# Shaping a nanobody against a thioredoxin-like protein

Our target is a thioredoxin-like fold domain-containing protein from Desulfarculaceae, possibly a single domain of the full protein. The site is mostly helical, mixing hydrophobic patches with acidic side chains, and the binder is a nanobody.

Target sequence: MKDVRQIKVNGHQVGIRGLDRVLEELAPAYAPEREEELAAQLMERLRHENYIPDSARQAYAQALRDQLRRAVGLEPLSASSGGLSIQVACGGCAGGDQLLQAVYDALSRLGLSGEVERVSDALEIAALGLRGTPALVVNGEVKAVGSIPSAGQIDDWLGRAAEVKPSKH

Starting nanobody: QVQLQESGGGLVEAGGSLRLSCLGSGLTSSIYLMGWFRQAPGKEREFVASIRRVTGKTNYADSVKGRFTISRDNAKNTVYLQMSSLKPEDTAVYYCAGVDIRREAVWGQGTQVTVSS

Predicted structure:
């Protein structure tokens, strides 16, 4: 069952059979002008192996488009002006688990939702400009490096990030 | 399945230049992030530079910023590291690395760079 990957659709964990396989086939052709086409191909090919209810079709389409973007190293669209994109970086230490739990606790306290990703690969951690771990990155901005911040600090950062509106410039 | 092969290492005088290449084979177009690490004798492996496939965004270690340039030739499935103003402390084995869509790392075998004073 390694062909099933759990993703979030409308806030719920859903198992998708064949996701990585189809992404491997489509991602090489990715260009920004082809994103919508490739996301549609992703949905169509996965419908052959997965039950996607008509009532949830748009939610699955958004989640799968975000998975295509993730596969090519882009931020999910759901992390734009209305969403939170949170990365917890740790190369395999208990500090990463503790920070991840602290982030989930903060989201619950604040009544916020967001996409939370654990980053453990050494090249990805370095490419984010991180000089140490554990680290917390919120909407692409480094908030903490080398130690686990306090619950109050996390609340402040996530609360402020959730209030940010897109620039009109 | 994805394989990375470094080349271009060698001996160079301080102040000189050298260009490393990392040739990918297999599904290298699905590798969204590529970069270079280096390891000097008796030291831990350290990050040098990275480049993202789609955006082209780069990042550099402070120790090489302004002297090294990473670039990618998509047609050749190749990533380059142009090294200039080389110093003896740049002496190391240089490793090419990539991250695929499953967030799994791929490493090359390394190429030796030696900078003489």
């Amino acid at each position: 069952m390694k062909d099933v990957r759990q993703i979030k659709v409308n806030g719920h964990q859903v198992g998708i059979r064949g996701l990585d396989r189809v992404l491997e086939e489509l991602a090489p052709a990715y260009a920004p002008e082809r994103e919508e086409e490739l996301a549609a191909q992703l949905m169509e090919r996965l419908r052959h192996e997965n039950y996607i209810p008509d009532s949830a079709r748009q939610a699955y389409a958004q989640a799968l488009r975000d998975q295509l973007r993730r596969a090519v190293g882009l931020e999910p669209l759901s992390a734009s002006s209305g969403g939170l994109s949170i990365q917890v970086a740790c190369g395999g230490c208990a500090g990463g688990d503790q920070l991840l739990q602290a982030v989930y606790d903060a989201l619950s306290r604040l009544g916020l939702s967001g996409e939370v990703e654990r980053v453990s690969d050494a090249l990805e951690i370095a490419a984010l400009g991180l000089r140490g771990t554990p680290a917390l990155v919120v909407n692409g901005e480094v908030k903490a490096v080398g130690s686990i911040p306090s619950a109050g600090q996390i609340d402040d950062w996530l609360g402020r990030a959730a209030e940010v509106k897109p620039s009109k410039h | 399945q994805v394989q990375l092969q470094e080349s271009g290492g060698g001996l160079v005088e301080a102040g000189g230049s050298l260009r490393l290449s990392c040739l990918g084979s297999g599904l290298t177009s699905s590798i969204y992030l590529m970069g270079w690490f280096r390891q000097a004798p008796g030291k831990e492996r350290e990050f040098v530079a990275s480049i993202r496939r789609v955006t082209g965004k780069t990042n550099y270690a402070d120790s090489v910023k302004g002297r090294f340039t990473i670039s990618r030739d998509n047609a050749k499935n190749t990533v380059y590291l142009q090294m200039s103003s080389l110093k003896p402390e740049d002496t190391a084995v240089y490793y090419c690395a990539g991250v695929d869509i499953r967030r799994e790392a791929v490493w090359g075998q390394g190429t030796q760079v030696t900078v003489s004073s």

Every structure here is computed, and every effect comes from comparing predicted interfaces rather than from measurement. Numbering runs sequentially along each chain, with no antibody scheme. Each variant is built on the best design so far and judged against it.

## Around the target's Leu123 and Ala127

We begin in CDR2 with N59V, which is predicted to stabilize the complex. The binder's Asn59 hydrogen-bonds to the backbone of the target's Ala126 and Ala127, whereas valine rests against Ala127. The binder's Val99 and Arg103 also gain contact with the target's Glu124. A small nonpolar group plausibly suits this alanine surface, and we keep it.

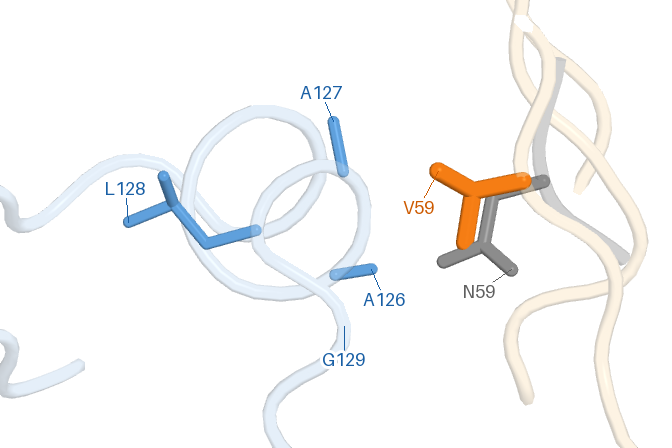
N59V beside target residues Ala126 to Gly129, with the old side chain gray, the new one orange and the target's residues blue. Dashes in these pictures mark polar contacts in a single prediction; a bond that most other predictions lack is treated as absent in the text.

Next, L33F in CDR1 comes with R103D in CDR3, and the predicted effect is strongly negative. Phe33 retains leucine's contacts with the target's Leu123 and Ala127 but trades Glu124 for Ala126. Asp103 forms salt bridges with the target's Arg5 and Arg70, giving up those to Glu117 and Glu124 and a hydrogen bond to the Arg70 backbone. The binder's Tyr32 also loses Glu124. We cannot divide the blame, and neither mutation stays.

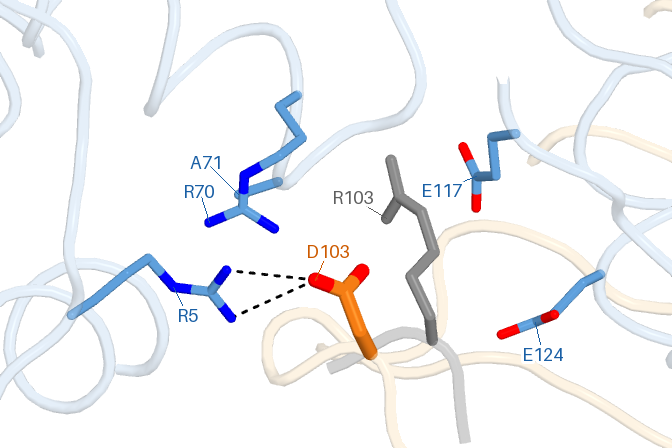
R103D with target residues Arg5, Arg70, Glu117 and Glu124.

M34D, in CDR1, is predicted to destabilize the complex. Either side chain only grazes the target's Leu123, yet the binder's Arg53 loses its hydrogen bond to the target's Ala27, and the recently gained Glu124 contacts disappear. This position usually faces a nanobody's core, so a charge may disturb the loops indirectly.

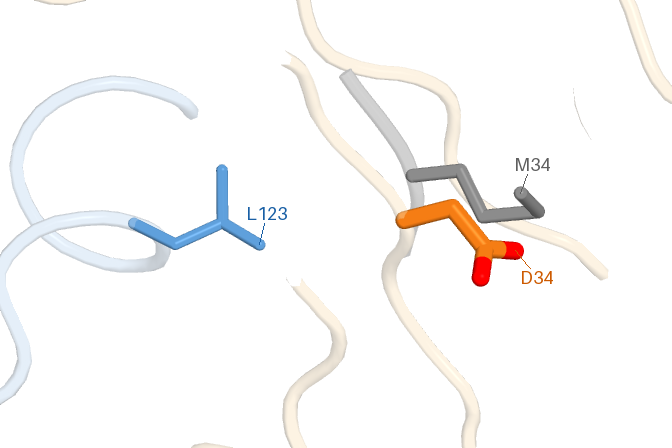
M34D near the target's Leu123.

## The flanks of the site, near target Glu24 and Val72

Pairing I31F in CDR1 with R102F in CDR3 has a positive predicted effect. Position 31 has no lasting target contact before or after. Arg102 forms salt bridges with the target's Asp20 and Glu24, while Phe102 lies against both and reaches Met1. Covering this surface may be worth more than exposed charge pairs, although neither mutation is tested alone. Both carry forward.

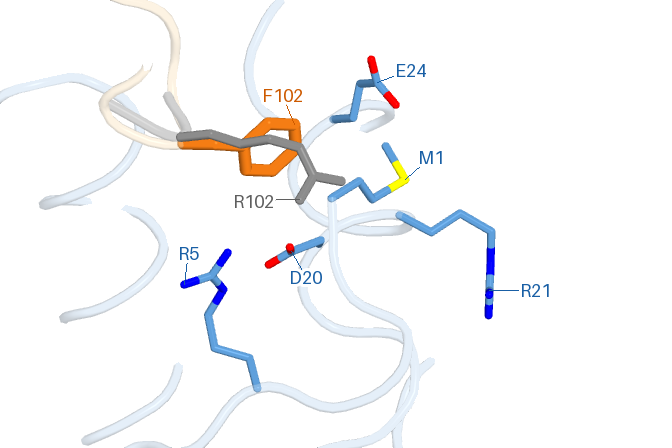
R102F among target residues Met1, Asp20 and Glu24.

With Y32H in CDR1, predicted stability is essentially unchanged. Histidine keeps tyrosine's contacts with the target's Val72 and Gly73, but neither touches nor hydrogen-bonds to Glu124. That bond seems dispensable here, though the best design so far retains Tyr32.

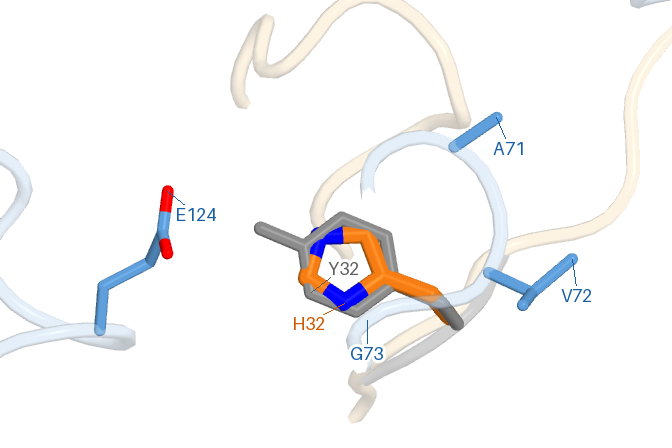
Y32H with target residues Val72, Gly73 and Glu124.

For R52D in CDR2, the predicted effect is negative. Arginine merely brushes the target's Gly73, Ala127 and Leu128, and aspartate makes no consistent contact, so direct contacts explain little. One possibility is that a negative charge is unwelcome near the target's Glu124.

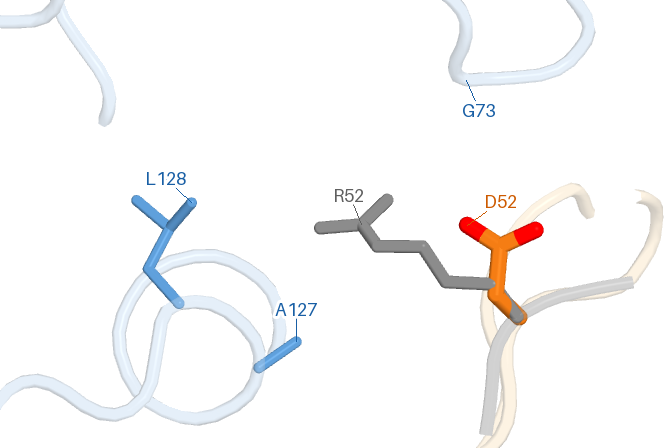
R52D near target residues Gly73, Ala127 and Leu128.

E104R reverses a charge in CDR3, with a neutral predicted effect. Glutamate has no steady partner, and arginine just skims the target's Met1. The position appears peripheral, and Glu104 stays.

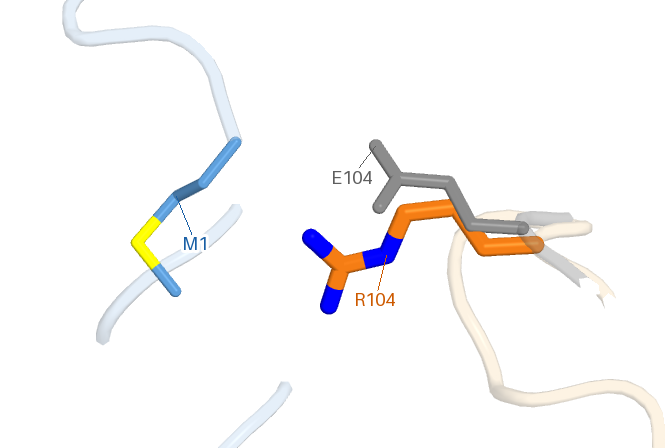
E104R near the target's Met1.

Back in CDR2, V54M is predicted to destabilize the complex. Valine nestles against the target's Tyr30, Val72 and Leu74, and methionine loses Leu74. Both are hydrophobic, so the patch probably prefers valine's compact, branched shape.

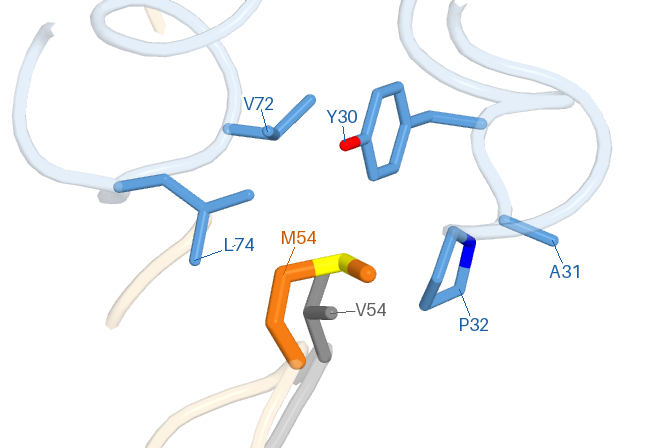
V54M with target residues Tyr30, Val72 and Leu74.

## CDR3 and its neighbors along the target's helices

A105H, in CDR3, leaves predicted stability about where it was. Alanine hardly reaches the target's Asp121, while histidine touches it and adds a hydrogen bond. That bond may only repay the cost of displacing water, and the mutation is not kept.

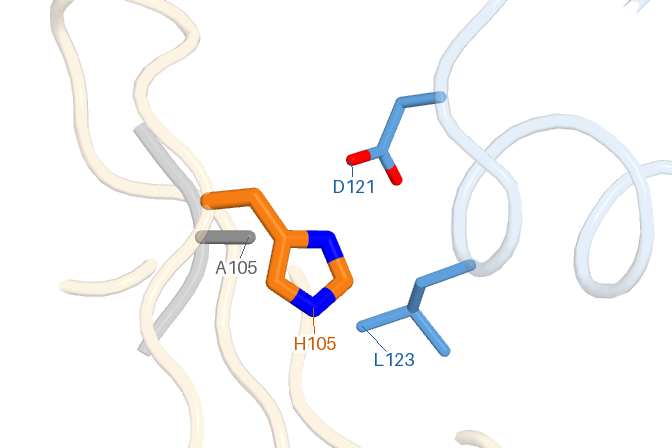
A105H beside target residues Asp121 and Leu123.

At the base of CDR3, G98Y is predicted to destabilize the complex severely. Glycine lightly touches the target's Leu123, and tyrosine finds no stable partner. Meanwhile the binder's Val54 loses the target's Leu74, and the binder's Ile101 loses Glu24. Perhaps the ring has no room and shifts the loops.

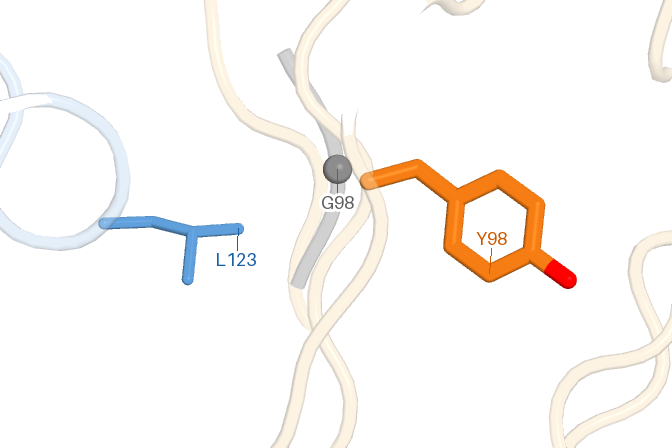
G98Y near the target's Leu123.

F102L makes little predicted difference. Leucine covers the same target residues as phenylalanine: Met1, Asp20 and Glu24. This CDR3 position apparently does not require an aromatic ring, though we continue with Phe102.

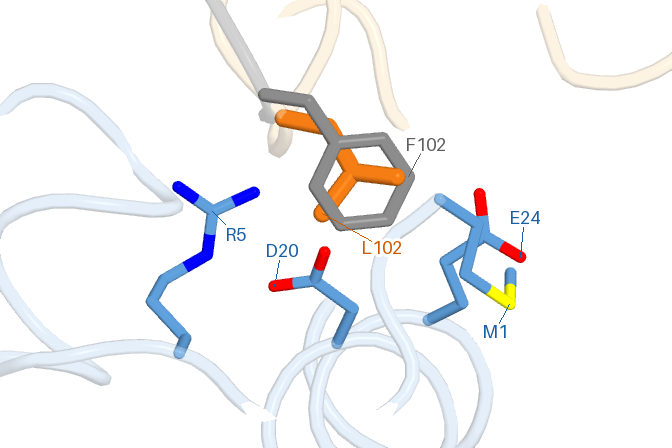
F102L among target residues Met1, Asp20 and Glu24.

In neighboring CDR2, the predicted effect of R52Y is neutral. Tyrosine replaces arginine's glancing contacts with firmer packing against the target's Ala127. Arg52 stays, but this tolerance suggests that aspartate's trouble comes from its negative charge or small size.

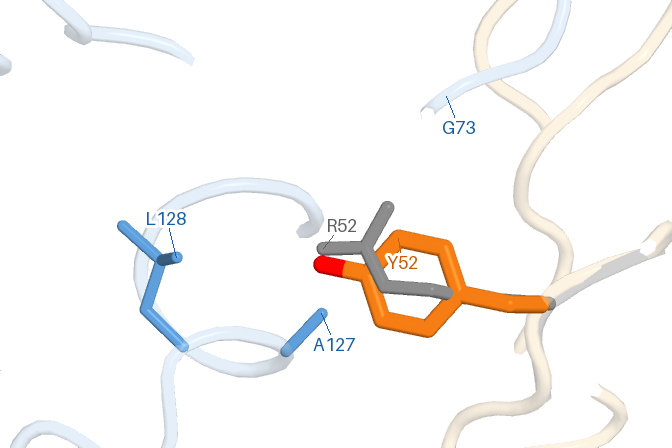
R52Y near target residues Gly73, Ala127 and Leu128.

Trimming a CDR3 side chain with I101V has no clear predicted effect. Isoleucine touches the target's Leu23, Glu24, Ala27 and Ala71, while valine keeps only Ala71. A salt bridge gained between the binder's Arg103 and the target's Glu117 may compensate. We retain isoleucine.

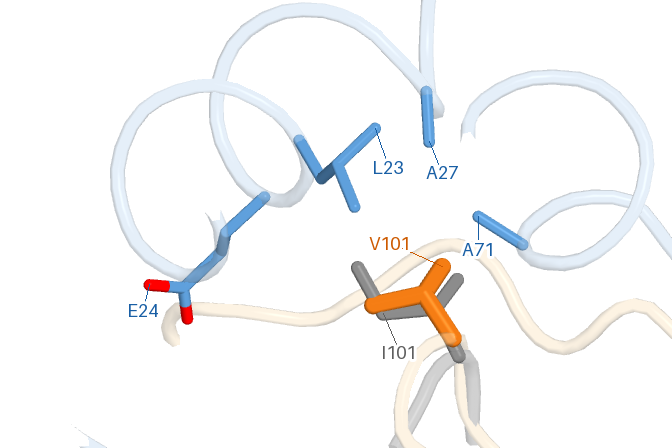
I101V with target residues Leu23, Glu24, Ala27 and Ala71.

V99L, also in CDR3, is predicted to stabilize the complex. Leucine preserves valine's contacts with the target's Leu123 and Glu124 and extends to Asp121. Glu124 also switches its salt bridge from the binder's Arg103 to Arg52. The longer side chain probably fills the space along this helix better, and it joins the best design so far.

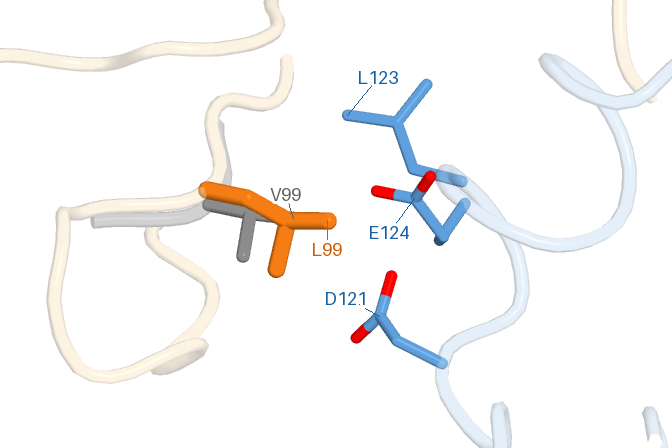
V99L against target residues Asp121, Leu123 and Glu124.

## Along the target's Arg70 to Gly73

For Y32T in CDR1, the predicted effect is large and negative. Threonine still meets the target's Val72 and Gly73 but loses Glu124. The binder's Arg52, Leu99 and Phe102 also lose contact with the target's Glu124, Leu123 and Met1, respectively. Because histidine gives up the same hydrogen bond harmlessly in an earlier design, a ring's bulk seems the likelier requirement.

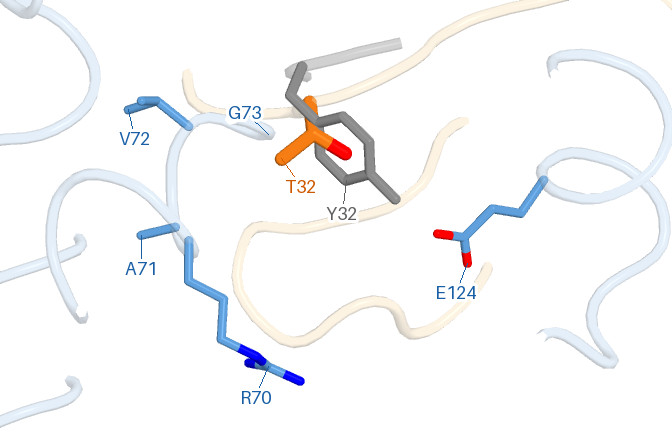
Y32T with target residues Val72, Gly73 and Glu124.

Together, the CDR1 mutations Y32L and L33W are predicted to destabilize the complex greatly. Leu32 holds only the target's Val72, and Trp33 keeps Leu123 and Ala127. Both positions lose the target's Glu124, as does the binder's Arg52. A missing ring at 32, crowding at 33, or both could be responsible.

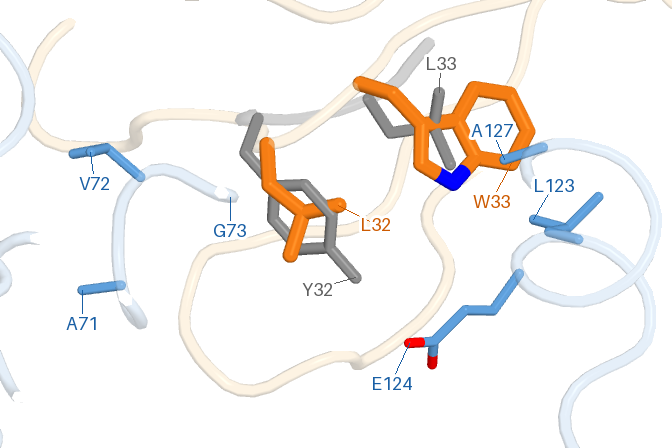
Y32L and L33W with target residues Val72, Leu123, Glu124 and Ala127.

I101M, in CDR3, is predicted to leave stability much the same. Methionine keeps the target's Leu23, Glu24 and Ala71 while dropping Ala27. The position seems to accept several hydrophobic shapes, and Ile101 remains.

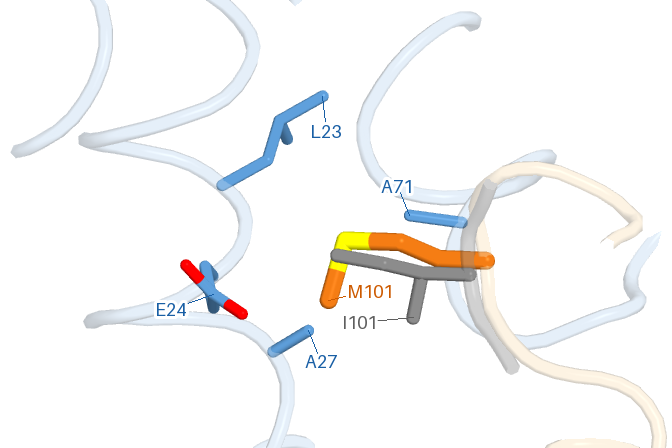
I101M with target residues Leu23, Glu24, Ala27 and Ala71.

Further along CDR3, R103Q has a negative predicted effect. Arginine sits near the like-charged target Arg70, yet leans on it and hydrogen-bonds to its backbone. Glutamine keeps the packing but loses the bond, and the binder's Tyr32 no longer packs against the target's Glu124. Those losses apparently outweigh any relief from repulsion.

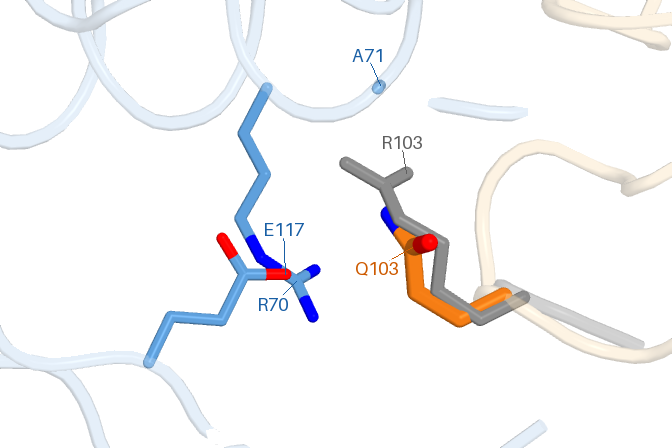
R103Q beside target residues Arg70, Ala71 and Glu117.

## The interface as a whole

The best design overall carries I31F, N59V, V99L and R102F, and its complex is predicted to be far more stable than the starting one.

Final nanobody: QVQLQESGGGLVEAGGSLRLSCLGSGLTSSFYLMGWFRQAPGKEREFVASIRRVTGKTVYADSVKGRFTISRDNAKNTVYLQMSSLKPEDTAVYYCAGLDIFREAVWGQGTQVTVSS

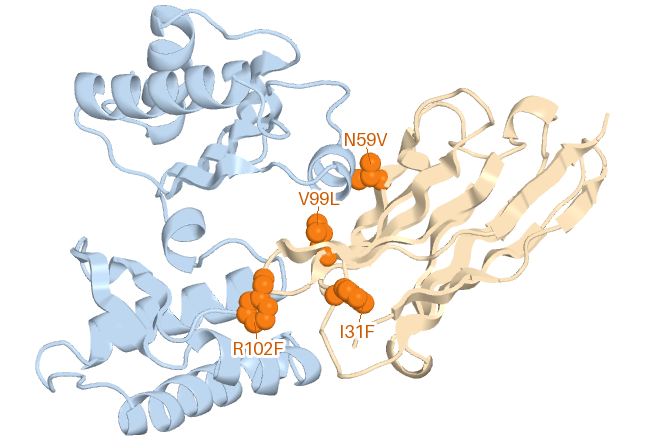
The whole final complex, with the target pale blue, the binder pale orange and side chains that differ from the start as orange spheres.

So what does this target want? Along its helix around Leu123 and Ala127, the predictions favor aliphatic side chains from the binder: Leu99 and Val59, alongside the original Leu33 and the framework's Phe37 and Phe47. Near the target's Val72, they favor a ring at binder position 32 and a compact valine at 54.

Toward the target's Asp20 and Glu24, hydrophobic residues at binder positions 101 and 102 fare well, with some freedom of shape. Arginine is favored at 103, where it reaches the target's backbone, and arginine or tyrosine serves at 52.

The predictions argue against aspartate at binder positions 34 and 52, and against a bulky replacement for Gly98. Large aromatics at 33 also deserve caution, although they appear only alongside other mutations.